Researcher: The target is a nuclear transport factor 2 family protein from Piscirickettsiaceae.

Target sequence: MANHQRALNDYVSLYETMNLGDLGHLERFFASNARFKDPFNDVQGLDKIQRVFENMFSDLDYPTFSVDEAYLNDDIAYLKWRFNAQLKGKQILIVGLSRVVFNDQGLVSEHIDYWDASEQFYMKLPIIGAVLRFVQRKVSAS

Starting nanobody, numbered sequentially rather than by an antibody scheme: EVQLVESGGGVVQPGGSLRLSCVASRIIFRILHAAWYRQTPGNQRDWLATILSNGRTAYADSVKGRFTVSRDNAKNTVYLQMNSLRPEDTALYYCRDTYDGYWGQGTLVTVSS

Predicted complex (target, then binder):
Amino acid sequence: MANHQRALNDYVSLYETMNLGDLGHLERFFASNARFKDPFNDVQGLDKIQRVFENMFSDLDYPTFSVDEAYLNDDIAYLKWRFNAQLKGKQILIVGLSRVVFNDQGLVSEHIDYWDASEQFYMKLPIIGAVLRFVQRKVSAS
Amino acid sequence: EVQLVESGGGVVQPGGSLRLSCVASRIIFRILHAAWYRQTPGNQRDWLATILSNGRTAYADSVKGRFTVSRDNAKNTVYLQMNSLRPEDTALYYCRDTYDGYWGQGTLVTVSS
């Protein structure tokens, strides 16, 4: 439908131009009970999604997305993107793909990221301090 | 069980200033990411400003240049400095910890001559 194509265009624009102020208006893009999943997060609810993005702007410098490919089949979109940021001066580059589902109101009800956290994130980070290293070791030991 | 507590509201003339404060009810709870909202009767809560734990800020266009959000991490306190107040700024002002989603009870600001 025309509103799903508009919804996709608006969502891509949000990603490519996102700044901290956009996080005050996420209800314009996400359903209130939307699910957001990536290699580090599996949350439900707009408040928790806002936390994911706030942590990104708090922990990383100059986080930017570039959407290289996007296509829509009915209410489901697939996005291929690059994410660039710096963590304490170290370049982080992540190439990923998202499956995004829009509801009847043109809001995102589900967003699931697929990308290799081991190769693209963990292997490129400096040591993040004792607490984060401790947590990471517990997760990888499973 | 954690409450955020706003203070500093009151009655002020147009063009005046107020400073709102936000603290947590439990001393062990650290305010991480915080935001200020306001609400008039019959309307949704409007986002005004955000301050992250690292001090980065953002503002809604309606208050940019007039309001300043700040924090003192040693006191675990978040502030909203409101300058050049207008009658349309009259509202109940809420502090929110956006990391955990806790809200305050609100503090009333009335701008009237």

Modeller: All structures and effects on binding here are computed, and none is measured.

Researcher: What does R to Q at position 56 of the binder do?

Modeller: R56, in CDR2, hydrogen-bonds to the backbone of target F57 and L60 and forms a salt bridge with target D61. The mutant ranks about the same, so the starting design remains the incumbent, the best so far. Glutamine keeps only the bond to F57, which suggests that the other contacts add little.

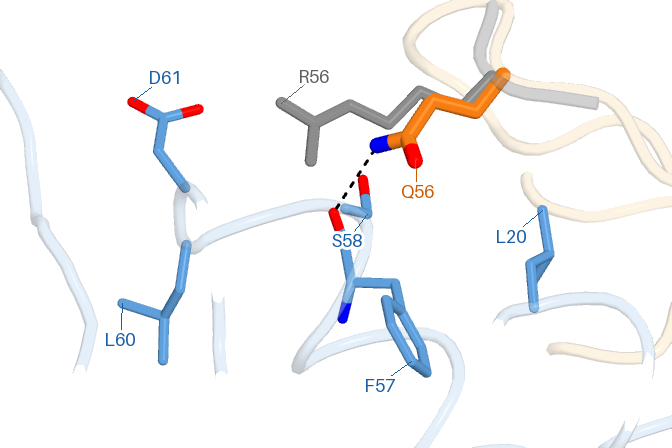
R to Q at position 56, with the old side chain gray, the new one orange, and target L20, F57, S58, L60 and D61 blue. These views use one predicted model apiece and draw its polar contacts as dashes; the text counts only contacts that most of the models share.

Researcher: And R to Y at position 96, in CDR3?

Modeller: R96 forms a salt bridge with target D47. Predicted affinity decreases sharply. The mutant cannot be placed reliably on the target, plausibly because tyrosine has no positive charge to offer the aspartate.

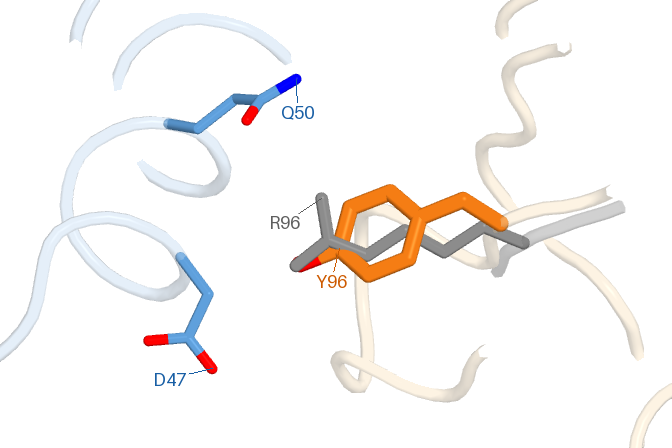
R to Y at position 96, beside target D47 and Q50.

Researcher: What about L to M at position 52 together with D to N at position 100?

Modeller: L52, in CDR2, rests against target L20, E54, F57 and S58, while D100, in CDR3, pairs with the charge of target R51. This mutant ranks far lower. Its binding geometry is uncertain, and either altered packing or the lost charge could be responsible.

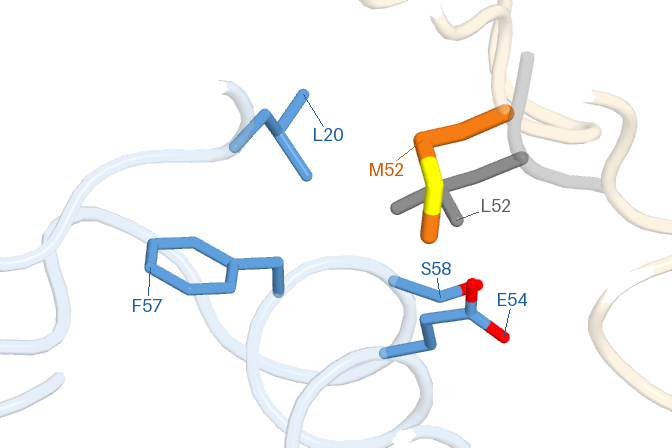
L to M at position 52, among target L20, E54, F57 and S58.

Researcher: How does Y to W at position 99 fare?

Modeller: Y99, in CDR3, lies against target R51 and N55, and its backbone hydrogen-bonds to R51. There is a large decrease in predicted affinity. No dependable arrangement emerges, so I can only infer that the larger ring fits poorly there.

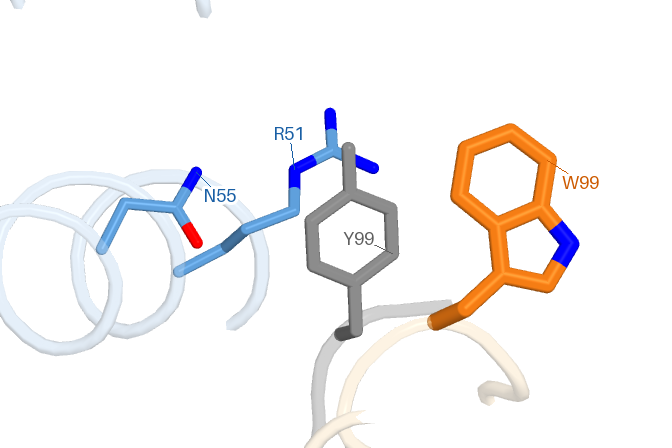
Y to W at position 99, overlaid on the earlier design's pose near target R51 and N55.

Researcher: Suppose L to H at position 52 comes with A to L at position 58.

Modeller: Both CDR2 residues touch target L20, with L52 also reaching E54, F57 and S58. The pair ranks far below the incumbent, and its placement is unresolved. A polar ring may suit the leucine's partly hydrophobic site badly, or extra bulk at 58 may crowd L20.

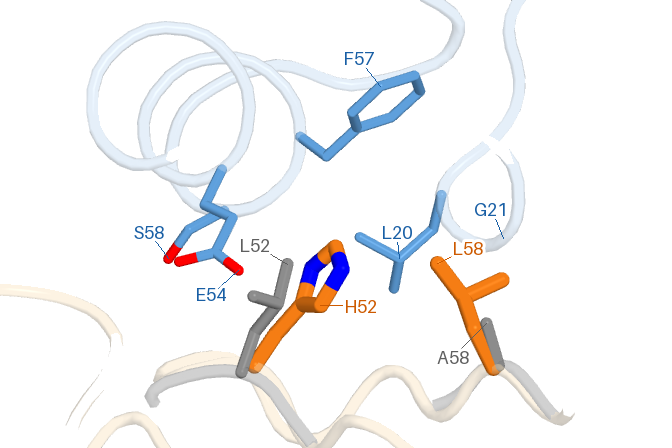
L to H at position 52 and A to L at position 58, overlaid on the earlier design's pose with target L20, G21, E54, F57 and S58.

Researcher: What happens with N to R at position 54?

Modeller: N54, in CDR2, sits against target S58 and hydrogen-bonds to its backbone. Predicted affinity decreases. The new contacts are uncertain, but arginine is probably too long to reproduce the short amide's bond.

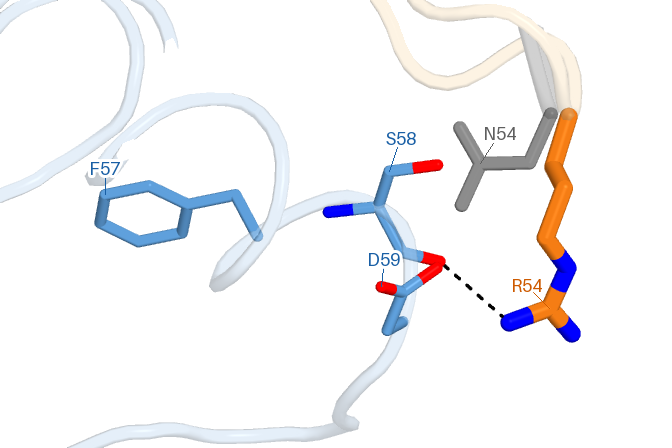
N to R at position 54, near target F57, S58 and D59.

Researcher: And R to Q at position 56 combined with T to S at position 98?

Modeller: R56 engages target F57, L60 and D61, and T98, in CDR3, hydrogen-bonds to target E54. The mutant ranks higher and becomes the incumbent, carrying both substitutions forward. Q56 bonds to the F57 backbone, S98 retains the bond to E54, and binder Y99 no longer leans on target N55. Since Q56 alone is neutral, serine seems to matter, by itself or with glutamine. Shedding a methyl group may let the hydroxyl settle more comfortably, though the contacts show no clear gain.

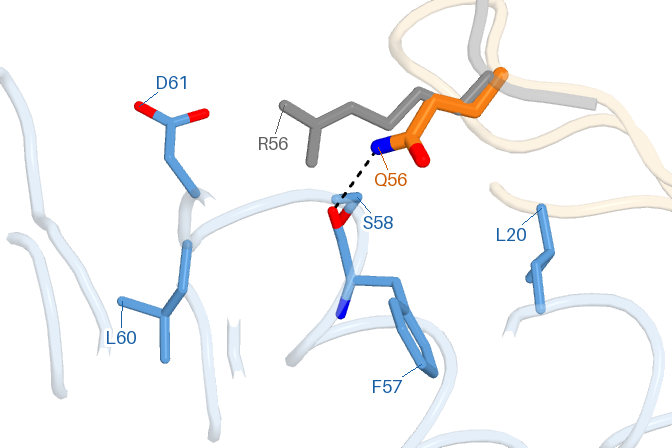
R to Q at position 56, with target L20, F57, S58, L60 and D61.

Researcher: On that background, what does L to M at position 52 do alone?

Modeller: The leucine still nestles among target L20, E54, F57 and S58. Replacing it greatly decreases predicted affinity and leaves no trustworthy binding geometry. Methionine is hydrophobic too, so the site appears to depend on leucine's branched shape.

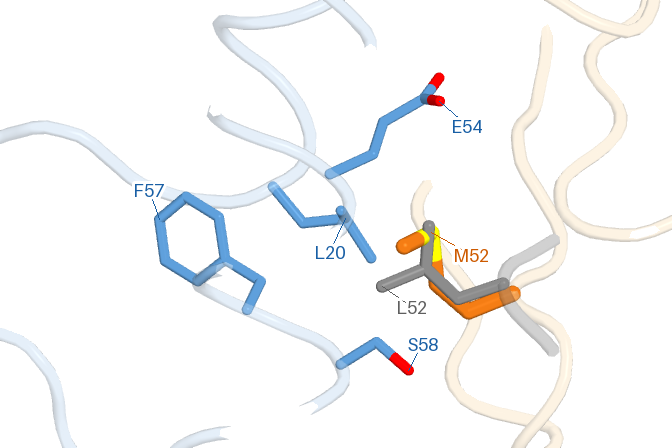
L to M at position 52, facing target L20, E54, F57 and S58.

Researcher: And L to Y at position 52, against those same target residues?

Modeller: That mutant ranks far lower, without a settled position on the target. A long, flat ring probably cannot occupy the space that compact leucine fills.

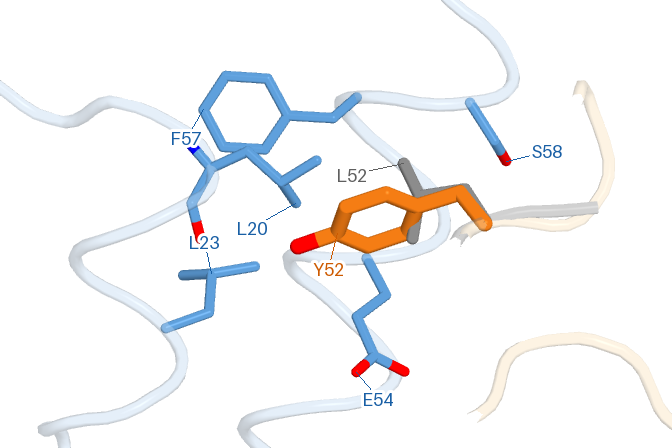
L to Y at position 52, overlaid on the earlier design's pose with target L20, L23, E54, F57 and S58.

Researcher: Consider R to N at position 96 with S to W at position 98.

Modeller: R96 pairs with target D47, and S98 hydrogen-bonds to target E54. Predicted affinity decreases steeply, and the new contacts cannot be read reliably. Asparagine removes a charge, while tryptophan replaces a small hydroxyl side chain with a bulky ring. Either could do the damage.

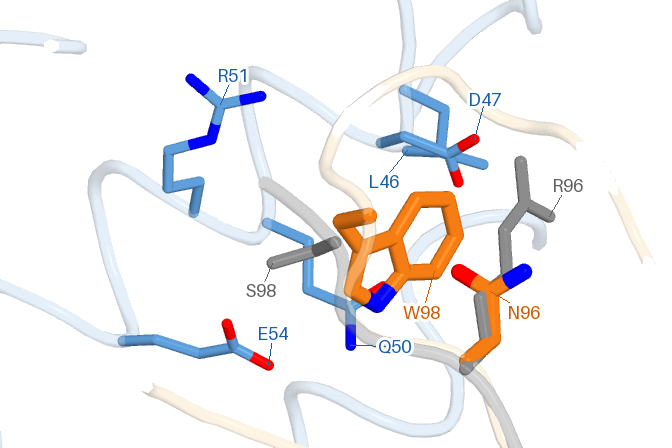
S to W at position 98 and R to N at position 96, overlaid on the earlier design's pose with target L46, D47, Q50, R51 and E54.

Researcher: What about L to F at position 32, in CDR1?

Modeller: L32 only grazes target N55. The mutant ranks lower. Phenylalanine finds no lasting contact with the target, and so small a change hardly explains the result. The ring might disturb the loop beside binder H33, which hydrogen-bonds to N55.

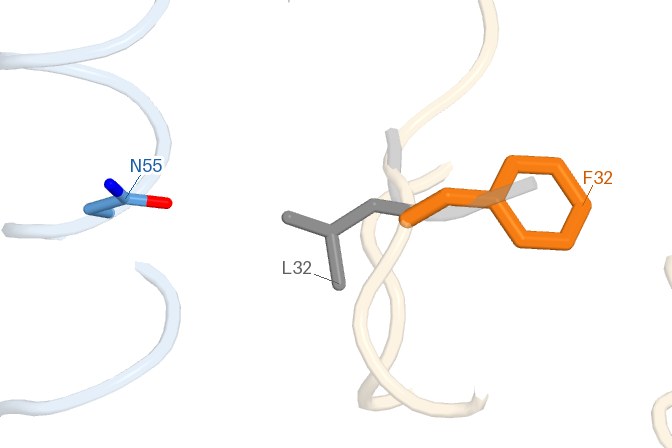
L to F at position 32, near target N55.

Researcher: How does D to L at position 100 compare?

Modeller: D100 pairs with target R51 in the starting design, but has no consistent target contact in the incumbent. Predicted affinity increases, and the substitution is kept. Leucine makes no consistent contact either, so the interface offers no direct explanation. An effect on the conformation of CDR3 is possible.

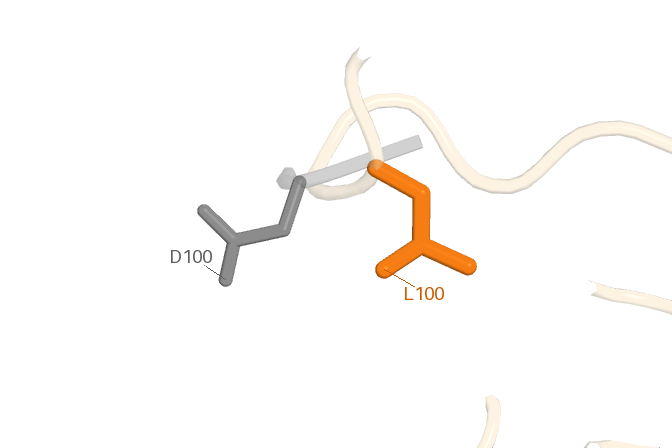
D to L at position 100, with no target residue close enough to be drawn.

Researcher: Take A to G at position 58 along with S to R at position 98.

Modeller: Binder A58 touches target L20, and S98 bonds to target E54. This combination ranks much lower, and how it would sit is unclear. Glycine gives up a packing methyl group, and arginine brings bulk and positive charge near target R51, but their effects cannot be separated.

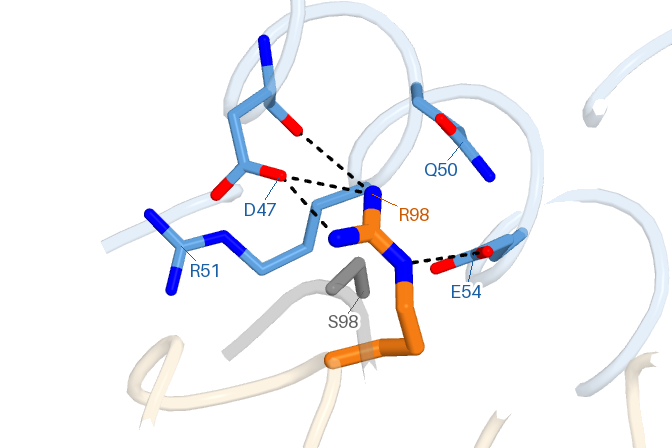
S to R at position 98, with target D47, Q50, R51 and E54.

Researcher: What follows from Y to E at position 99?

Modeller: The tyrosine now rests against target R51. With glutamate the design ranks higher, making it the new incumbent. E99 forms a salt bridge with R51, and binder H33 gains contact with that arginine too. Charge pairing seems to serve this spot better than the aromatic surface of tyrosine or tryptophan.

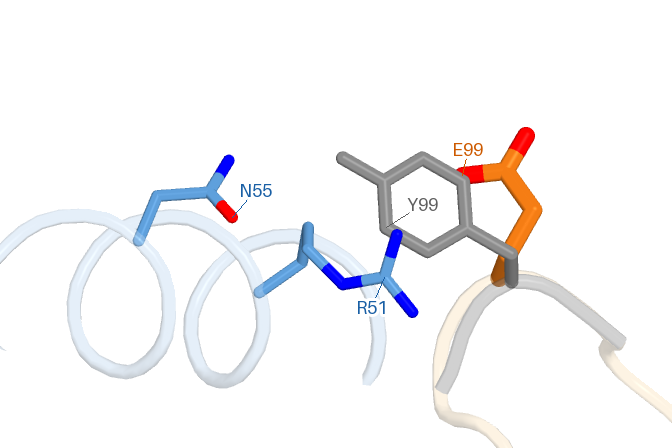
Y to E at position 99, beside target R51 and N55.

Researcher: And R to S at position 96?

Modeller: R96 still holds its salt bridge to target D47. The decrease in predicted affinity is large. Serine, short and neutral, maintains no contact with the target. Together with the tyrosine result, this suggests that the position needs arginine's charge and reach.

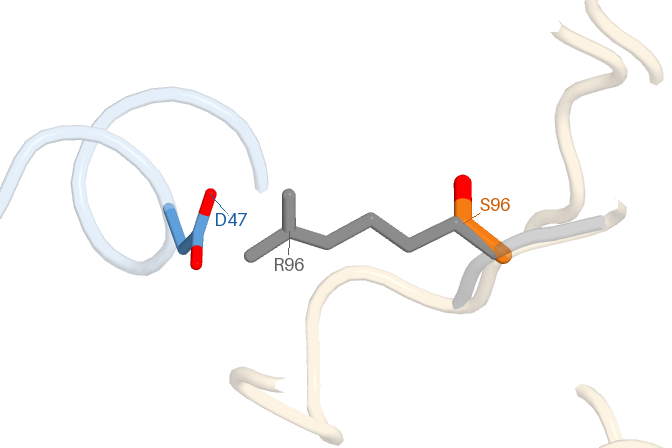
R to S at position 96, near target D47.

Researcher: What does L to M at position 52 do in this incumbent?

Modeller: L52 again meets target L20, E54, F57 and S58. The mutant ranks far lower. Here methionine can be placed, and it keeps L20 and E54 but loses F57 and S58. That supports the idea that a branched side chain covers this patch better than a flexible, linear one.

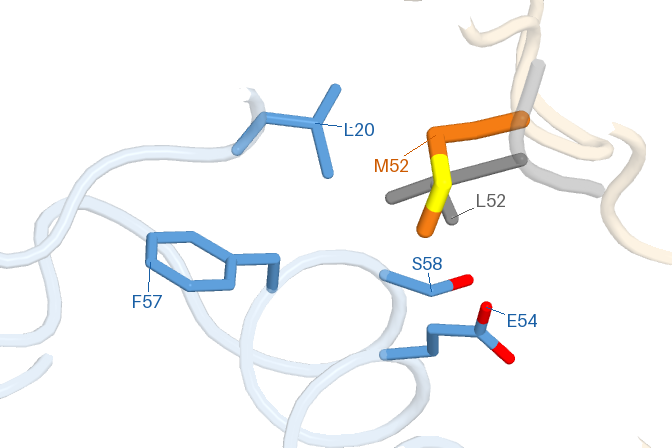
L to M at position 52, surrounded by target L20, E54, F57 and S58.

Researcher: How about I to L at position 31?

Modeller: I31, in CDR1, has no persistent contact with the target. Predicted affinity decreases greatly. Leucine has none either, but elsewhere binder S98 loses a hydrogen bond it has acquired to target R51, while binder E99 gains packing against R51. The shifted branch point may alter how CDR1 supports CDR3, though that is conjecture.

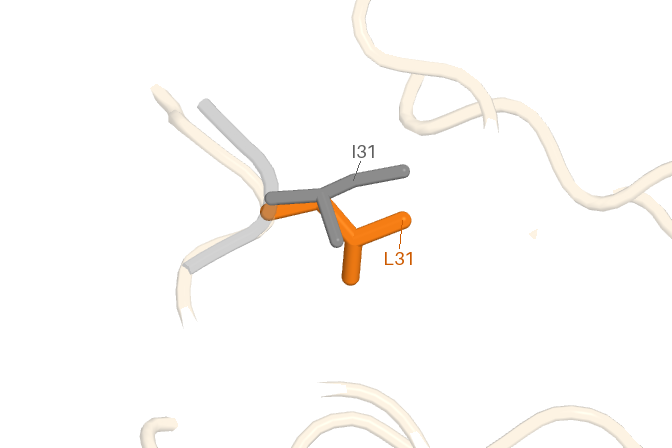
I to L at position 31, with no target residue near enough to show.

Researcher: And N to L at position 54?

Modeller: N54 hydrogen-bonds to the backbone of target S58. The mutant ranks far below the incumbent. Leucine merely brushes S58, and although binder Q56 picks up a bond to that backbone, it apparently does not compensate. Given the arginine result as well, a short polar side chain seems preferred.

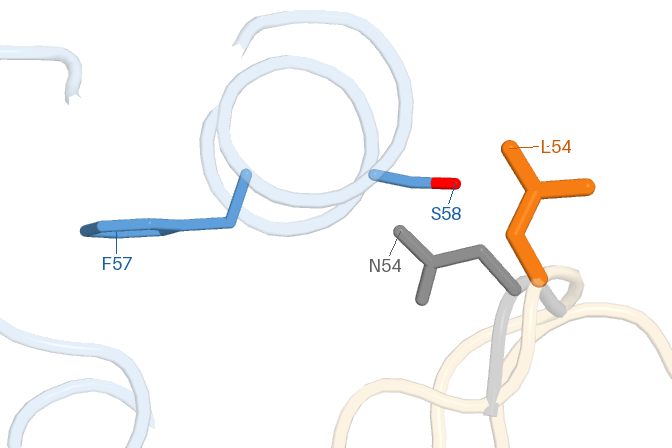
N to L at position 54, next to target F57 and S58.

Researcher: Which design is best overall?

Modeller: It combines R to Q at position 56, T to S at position 98, Y to E at position 99 and D to L at position 100. It ranks far higher than the start, and its interface is predicted with confidence.

Final sequence: EVQLVESGGGVVQPGGSLRLSCVASRIIFRILHAAWYRQTPGNQRDWLATILSNGQTAYADSVKGRFTVSRDNAKNTVYLQMNSLRPEDTALYYCRDSELGYWGQGTLVTVSS

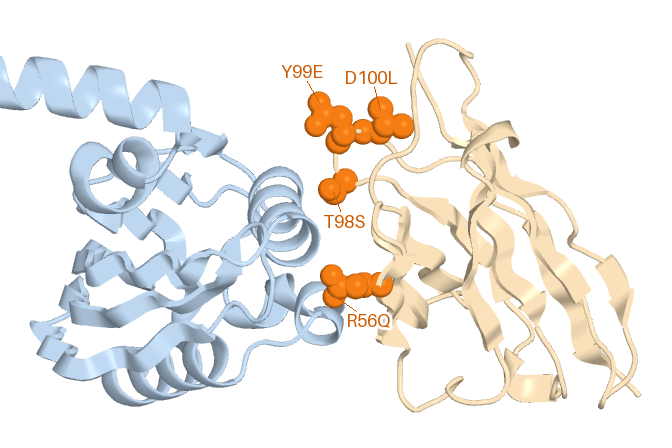
The whole final complex, with the target pale blue, the binder pale orange and the side chains that differ from the start as orange spheres.

Researcher: So what does this target want from a binder?

Modeller: The predictions favor complementary charges in CDR3, with R96 opposite target D47, and D97 and E99 opposite target R51. Among them, the small hydroxyl side chain of S98 touches target Q50 and bonds to R51 and E54. Binder H33 lies against those last two residues and bonds to target N55.

In CDR2 they favor branched, hydrophobic L52 against target L20, E54, F57 and S58, with binder A58 also meeting L20. Neutral polar groups supply the hydrogen bonds: binder S53 to target S58, N54 to its backbone, and Q56 to the backbone of target F57. Framework W47 covers target G21, G24 and H25. The roles of binder H33, W47, S53 and D97 rest on modelled contacts alone, and A58 is never changed by itself.

The predictions argue against removing the charge at binder position 96, replacing L52 even with methionine, putting a long or nonpolar residue at 54, or enlarging the ring at 99. Bulk at 98 is suspect, though it appears only in paired substitutions. Positions with little or no target contact matter too: the predictions favor keeping I31 and L32, and prefer leucine to aspartate at 100.